# A nanobody against the elastase inhibitor AFLEI

The starting design was a 125-residue nanobody that sat against a helical face and an adjoining loop of AFLEI, an elastase inhibitor from Aspergillus flavus. All structures and outcomes described here were computed, not measured.

Target sequence: DPATCEKEAQFVKQELIGQPYTDAVANALQSNPIRVLHPGDMITMEYIASRLNIQVNENNEIISAHCA

Starting nanobody: EVQLVESGGGVVQPGGSLRLSCAASGFTLSSYGMYWYRQAAGIERELIASIYTGGRTIYVDSVKGRFTISRDNSENTMYLQMNSLRAEDTGLYYCAKRKGPPGVVITGFRLAEYWGQGTLVTVSS

Computed backbone of the complex, before any changes:
């Protein structure tokens, strides 16, 4: 559901930046699917409005989120 | 001056309950994400429960369903209700404040700041 993804992306961007992406975080997010993007990952060009993308740094800390 | 003071720890038997308090001064508690960490002997502090400015909460699996984080904005105090306590819950419990308000990018590797002294919970058979 794209509306759910946008709500969750905002929650992540507003409240979770800097927090490690753990199973606790993943299980608390209501978006489906969720894709975790690590530094250096190959990114597909497909667009899925309901897919929550979580960007993490080298220490698995959340740096951004968006729907695509 | 920002200050957090934890209280409510003690010695309980397995299956028992405790309610921890985190009294905040120098800032409005409801304006920031707030956290409970615990530290068992010989290991790093573990983030176990979070409450965010909109009231949403996140728990690690090991405490989910047993612990409840809450806050009382009129008392500027956060709580951790701990039920069905187990021996592995033994440790020093700290509250902490998110380094910045919602939307602020945290630079560096520290999520939280302004830890209190901790309150000791011992679960012993």
């Amino acid at each position: 559901d794209p509306a759910t993804c946008e709500k969750e992306a905002q929650f992540v961007k507003q409240e979770l930046i800097g927090q490690p992406y753990t199973d606790a975080v993943a299980n608390a997010l209501q978006s489906n699917p969720i894709r975790v993007l690590h530094p250096g990952d190959m990114i597909t060009m497909e667009y899925i409005a309901s897919r929550l993308n979580i960007q993490v740094n080298e220490n698995n800390e959340i740096i951004s989120a968006h729907c695509a | 001056e920002v200050q957090l003071v934890e209280s409510g720890g003690g010695v309980v038997q397995p299956g028992g309950s405790l309610r921890l308090s985190c009294a905040a001064s120098g800032f409005t508690l409801s304006s920031y994400g707030m956290y409970w960490y615990r530290q068992a002997a010989g290991i790093e502090r573990e983030l176990i429960a979070s409450i965010y400015t909109g009231g949403r909460t996140i728990y690690v699996d090991s405490v989910k369903g047993r612990f409840t984080i809450s806050r009382d904005n009129s008392e500027n105090t956060m709580y951790l209700q701990m039920n069905s306590l187990r021996a592995e819950d033994t440790g020093l419990y700290y509250c902490a404040k998110r380094k910045g308000p919602p939307g602020v990018v945290i630079t560096g590797f520290r999520l939280a700041e302004y830890w209190g002294q901790g309150t000791l919970v011992t679960v012993s058979s």

Numbering runs sequentially along each chain, without an antibody numbering scheme. Residues belong to the binder unless marked as the target's.

The binding loop CDR2 covered the helices. Tyr52 lay against target Phe11, Glu15 and Leu16 and hydrogen-bonded to target Gln19, while Thr53 made hydrogen bonds with target Glu15. Arg56 formed a salt bridge with target Glu8, leaned on target Phe11 and bonded to the backbone of target Ala28. Ile58 covered target Phe11, Ala24 and Ala28.

In CDR3, Arg98 hydrogen-bonded to the backbone of target Glu15 and Ile17. Pro102 rested on target Gln14, Gly103 paired with that residue's backbone, and Leu111 met target Gln19.

Each variant was built from, and compared with, the best design so far, called the reference.

## CDR3 and the edge of the site

The interaction made by the V104I variant kept about the predicted strength of the reference. Val104 had no stable contact, and isoleucine, one carbon larger, only grazed target Ile17. Phe109 gained contact with target Asn59, and Leu111 with target Gly18, without evident benefit. The substitution was not kept.

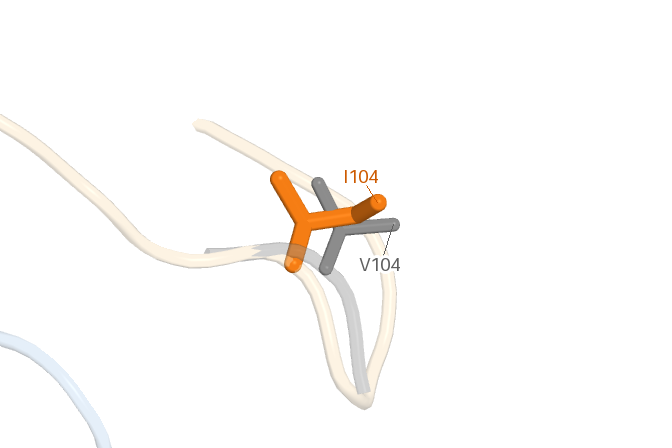
V104I is shown with the old side chain gray and the new one orange; target residues, blue in close-ups, are too distant to appear here. Here and below, any dashes link polar atoms that lie close in one sampled model; a bond that most other predictions lack is treated as absent in the text.

The complex between the target and the V104I/R110E variant was predicted to be tighter, and this variant became the reference. Neither position held the target before or after, so the contacts did not explain the gain. Since V104I alone had been neutral, the charge reversal at 110 probably mattered, by itself or together with Ile104.

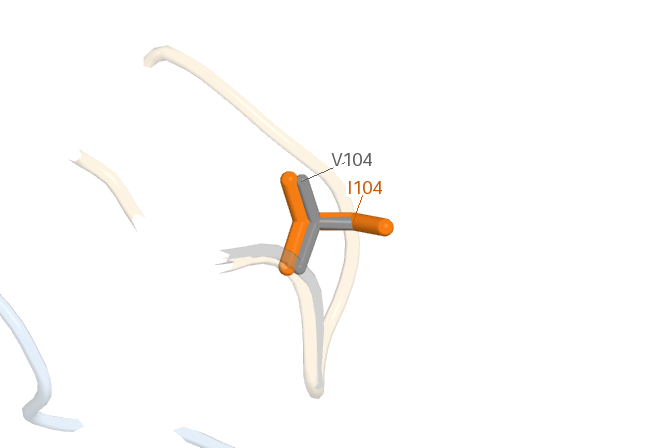
V104I is shown, with no target residue near enough to draw.

For T107S/A112S, predicted affinity diminished, and the reference stood. Both positions stayed clear of the target. Arg56 lost its bond to the backbone of target Ala28 while settling against target Glu8, Asp61 bonded to target Asn27, and Phe109 met target Glu61. These scattered changes offered no clear cause.

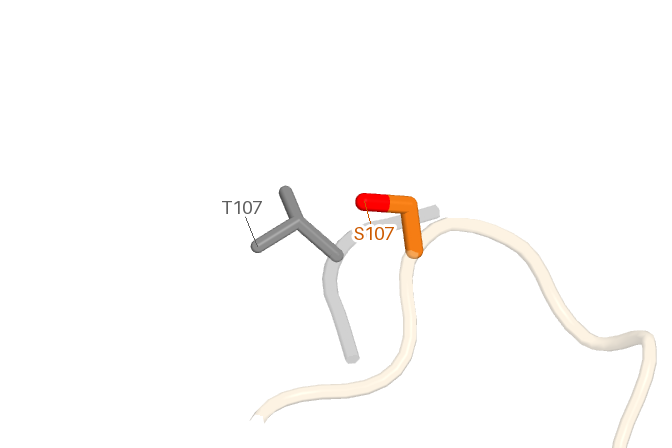
T107S is shown without any nearby target residue.

The affinity expected for R98S/V105I showed a large decline from the reference, and the variant could not be placed reliably on the target. Val105 had only brushed target Ile17, whereas Arg98 had bonded to the target backbone. Serine lacks arginine's reach and charge, making it the likelier cause, although the substitutions were not separated.

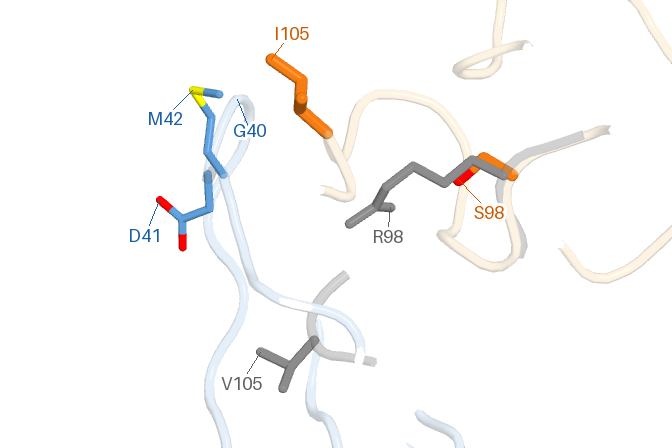
R98S/V105I is shown near target Gly40, Asp41 and Met42, with the old binder overlaid on the new pose.

## CDR1, CDR2 and the end of CDR3

The modelled interaction of the G33A variant was about as strong as that of the reference, which was retained. Gly33 had made no lasting contact, and the added methyl group just reached target Glu15. Leu111 gained contact with target Gly18, but Ile58 left target Phe11, and Arg56 and Arg98 lost their bonds to target Ala28 and Glu15, respectively.

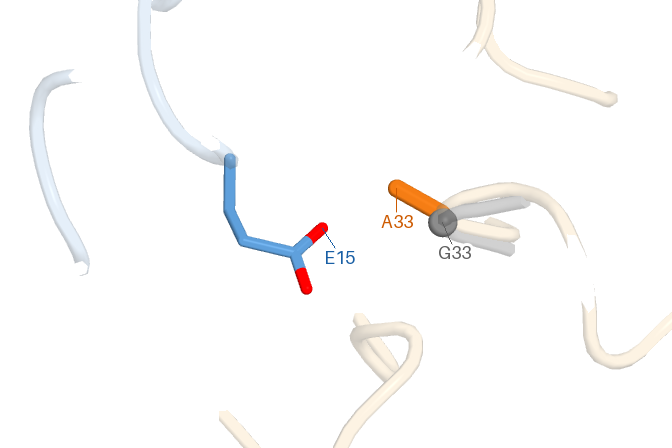
G33A is shown beside target Glu15.

The T53S/L111N variant was predicted to bind far less tightly than the reference, and had no dependable binding pose. Serine kept the hydroxyl of Thr53 but dropped a methyl group that may have helped seat it against target Glu15. Asparagine replaced the nonpolar leucine that had rested on target Gln19. Either change, or both, could have been responsible.

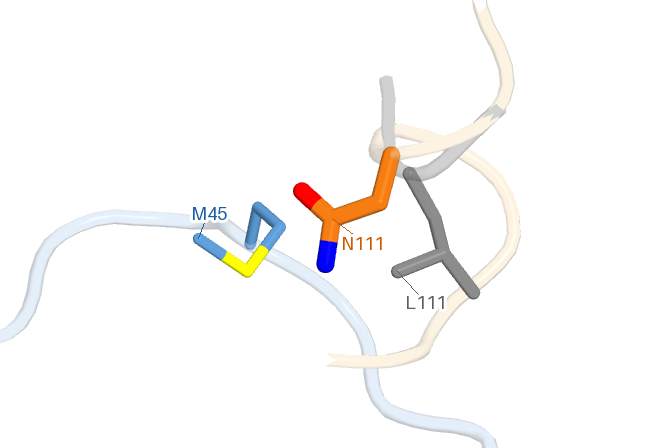
L111N is shown near target Met45, with the old binder overlaid on the new pose.

With A112S alone, computed affinity diminished versus the reference. Neither alanine nor serine engaged the target, and the changes elsewhere were gains: Arg98 against target Glu15, and a bond from the Gly103 backbone to target Gln14. The contacts therefore left the loss unexplained. A hydroxyl here may have disturbed the conformation of CDR3.

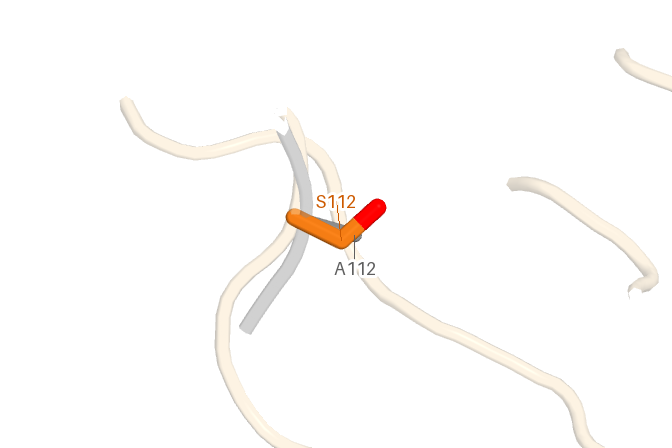
A112S is shown, with no target residue within drawing range.

The affinity prediction for R56F/L111R was a steep decline, with no trustworthy placement of the binder. Phenylalanine could in principle lie against target Phe11, but could not reproduce arginine's salt bridge to target Glu8 or its hydrogen bond to target Ala28. L111R also put a long, charged side chain where leucine had met target Gln19, so the cause remained uncertain.

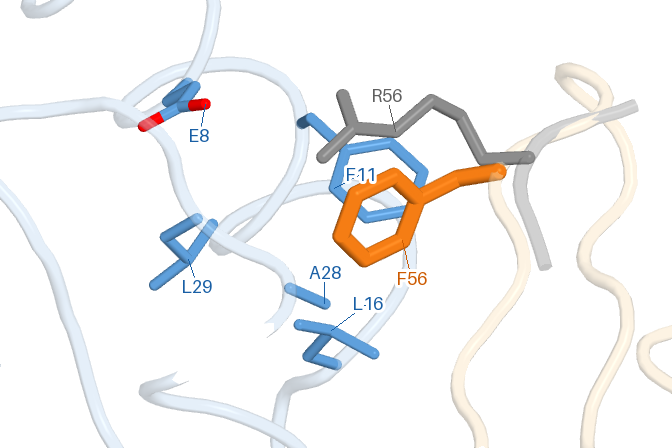
R56F is shown among target Glu8, Phe11, Leu16, Ala28 and Leu29.

The interaction made by G33A/I106T/A112S lost predicted strength against the reference. Ala33 grazed target Glu15, Thr106 gave up isoleucine's faint contact with target Ile17 and Gly18, and Ser112 remained unengaged. The pose shifted: Tyr35 and Asp61 bonded to target Gln19 and Asn27, respectively, while Pro102 and Gly103 released target Gln14 and Arg56 released target Ala28. A112S, unfavorable alone, may have contributed.

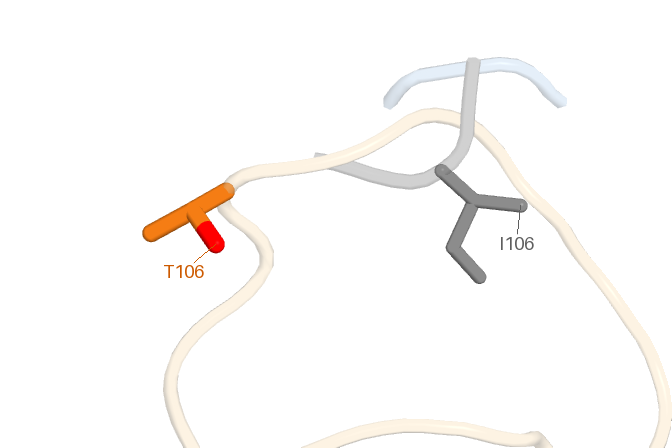
I106T is shown with the old binder overlaid on the new pose and no target residue nearby.

The complex with G33A/L111G/E113L was predicted to be far tighter, and this variant became the reference. None of the new residues steadily touched the target, and the contact of Leu111 with target Gln19 disappeared. However, Pro102 and the Gly103 backbone bond moved from target Gln14 to target Ile17, and Ile104 reached target Glu61. Glycine's flexibility and the removal of a charge at 113 may have let CDR3 settle differently, but no single substitution could be credited.

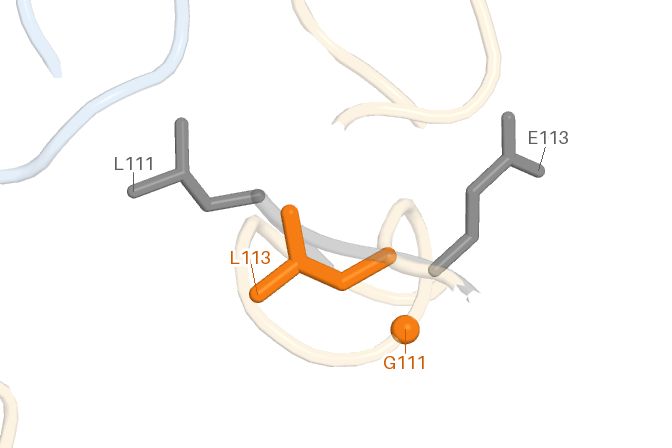
L111G/E113L is shown with the old binder overlaid on the new pose and no target residue in range.

## The middle of CDR3 and Tyr52

For I104V, predicted affinity improved slightly, so the original valine returned in a new reference. Isoleucine had pressed against target Glu61 and Ile63. Valine instead lightly touched target Ile17, Gly18, Asn57, Glu61, Ile62 and Ile63. With CDR3 repositioned, the smaller side chain perhaps fitted more easily between the target's loop and strands.

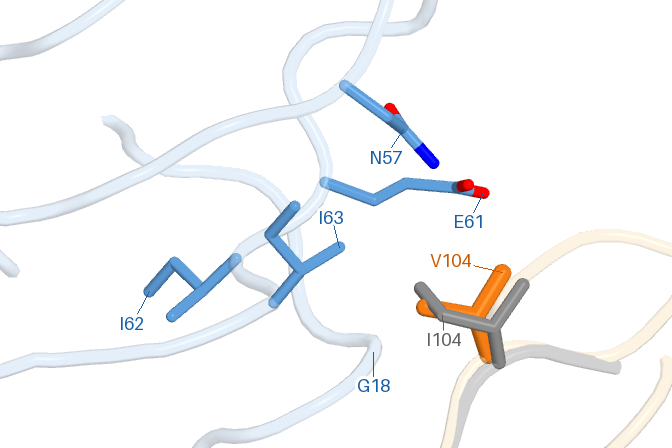
I104V is shown with target Gly18, Asn57, Glu61, Ile62 and Ile63.

The affinity computed for Y52N/V104H/F109N fell far below the reference, and no reliable pose emerged. Asparagine could hardly replace the broad ring of Tyr52 on target Phe11, Glu15 and Leu16, or that of Phe109, which by now lay on target Gln19 and Pro20. Histidine also added bulk and polarity where valine had fitted. Any of these could have hurt.

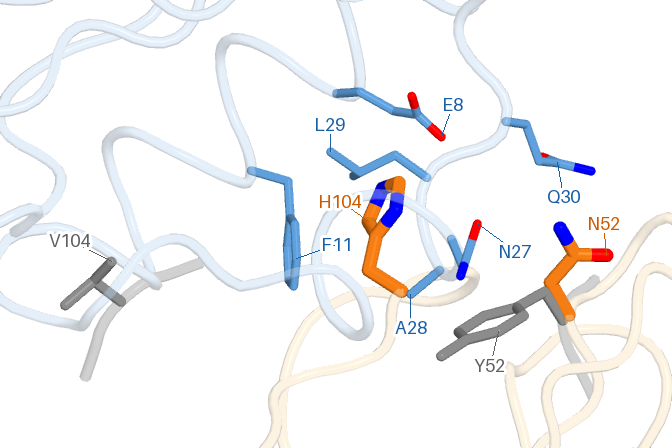
Y52N/V104H is shown with target Glu8, Phe11 and Asn27 through Gln30, with the old binder overlaid on the new pose.

The modelled interaction of Y52E/G103D was much weaker than the reference, and its geometry was uncertain. Glutamate replaced an aromatic ring with a negative charge at a site bordered by hydrophobic residues and target Glu15. Aspartate may also have restricted the backbone shape that let Gly103 pair with target Ile17.

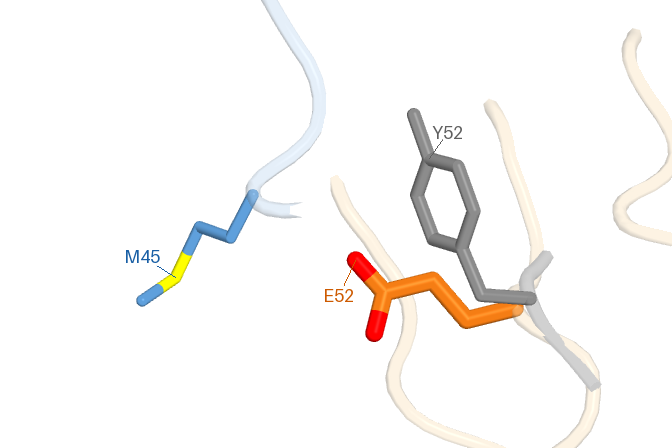
Y52E is shown near target Met45, with the old binder overlaid on the new pose.

## Along the target loop from Ile17 to Pro20

The S31R/G100V variant was expected to bind less tightly than the reference. Neither position contacted the target before or after. Yet Pro102 left target Ile17, and the Gly103 bond slipped back to target Gln14. New contacts from Gly54 to target Glu15 and Val105 to target Ile17 apparently did not compensate. A branched residue at 100 may have altered the loop's turn, although it was not tested alone.

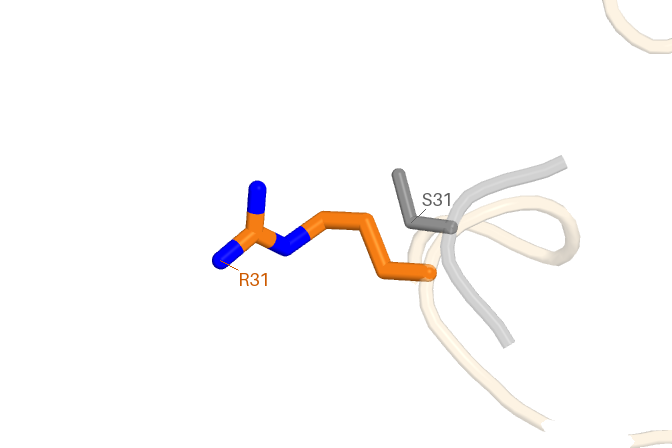
S31R is shown, with no target residue close enough to include.

For R98L/G108S/A112R, predicted affinity dropped sharply versus the reference. Leucine's side chain could not donate the hydrogen bond that Arg98 had made to the backbone of target Ile17, and Ser108 lost glycine's light touch on target Glu61. Arg112 gained a bond to the backbone of target Gly18, and Gly54 and Asp61 also gained hydrogen bonds. New bonds evidently need not make up for established ones.

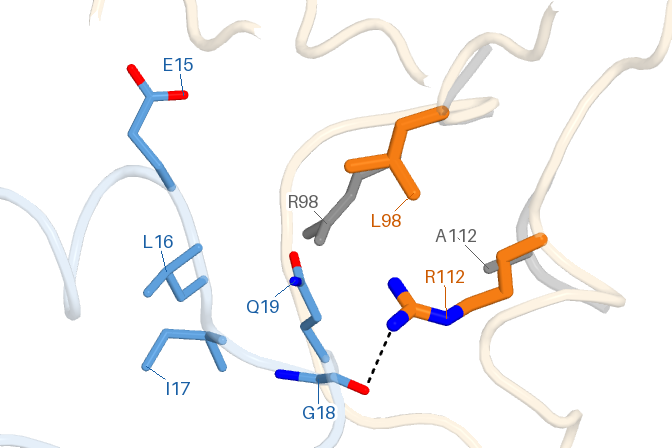
R98L/A112R is shown beside target Glu15 through Gln19.

The affinity prediction for R98E/V104I/F109W was a large decline, without a credible pose. Glutamate reversed the charge at 98 and removed the donor to the backbone of target Ile17, a plausible main cause. The other substitutions enlarged side chains facing the target's strands and loop, and may have added to the loss.

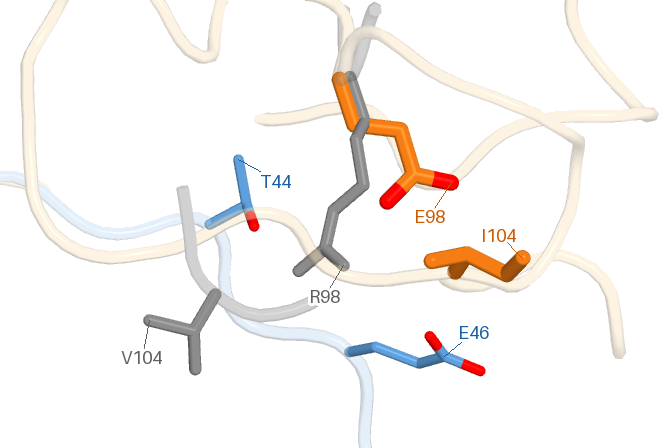
R98E/V104I is shown near target Thr44 and Glu46, with the old binder overlaid on the new pose.

The interaction made by V104I/I106T/F109W lost predicted strength against the reference. Ile104 again pressed on target Glu61 and Ile63, position 106 stayed out of contact, and Trp109 added target Gly18 to the surface phenylalanine had covered. Wider coverage thus did not ensure a better design. This milder loss, with Arg98 intact, supported the suspicion about R98E.

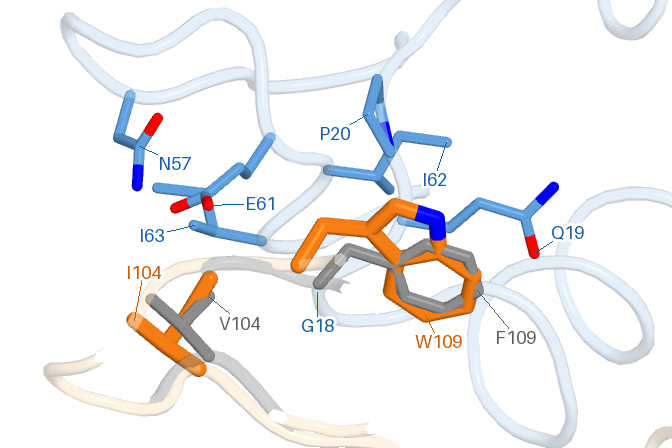
V104I/F109W is shown with target Gly18 through Pro20, Asn57 and Glu61 through Ile63.

The complex with P102L was predicted to be far less tight, and the reference stood. Proline had nestled against target Glu15 and Ile17, whereas leucine only skimmed target Gln14. Gly103 lost its bond to target Ile17 and Arg56 its bond to target Ala28, though Tyr35 and Tyr52 gained contacts with target Gln19. Proline's ring probably both supplied a contact surface and held the neighboring backbone in position.

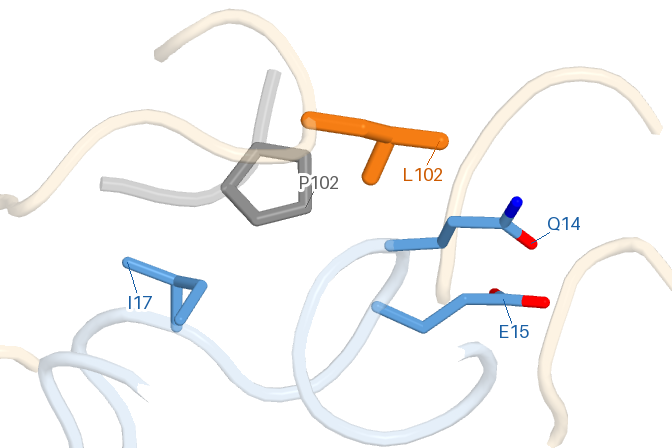
P102L is shown with target Gln14, Glu15 and Ile17.

## The whole interface

The best design was the reference established by I104V. It differed from the start by G33A/R110E/L111G/E113L and was predicted to bind far more strongly.

Final nanobody: EVQLVESGGGVVQPGGSLRLSCAASGFTLSSYAMYWYRQAAGIERELIASIYTGGRTIYVDSVKGRFTISRDNSENTMYLQMNSLRAEDTGLYYCAKRKGPPGVVITGFEGALYWGQGTLVTVSS

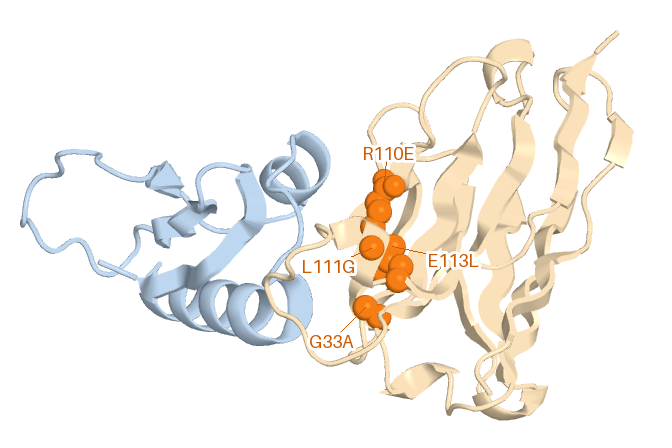
The final complex is shown with the target pale blue, the binder pale orange and the side chains changed from the start as orange spheres.

On the target's helices, the predictions favored an aromatic Tyr52 and a hydrophobic Ile58 around target Phe11, a hydrogen-bonding Thr53 at target Glu15, and a positive Arg56 opposite target Glu8. Along the target's loop, they favored a long hydrogen-bond donor at Arg98, a rigid Pro102 followed by Gly103 at target Ile17, a compact Val104, and Phe109 over target Gln19 and Pro20. Among these, only positions 102 and 104 were tested singly; the other preferences rested on contacts or combined substitutions.

The predictions disfavored variants that removed Arg98 or Pro102, made position 52 small and polar or acidic, took the charge from 56, or put serine at 112. They most favored keeping the main contact residues while changing positions with little direct contact, in a combination that brought the CDR3 backbone alongside target Ile17.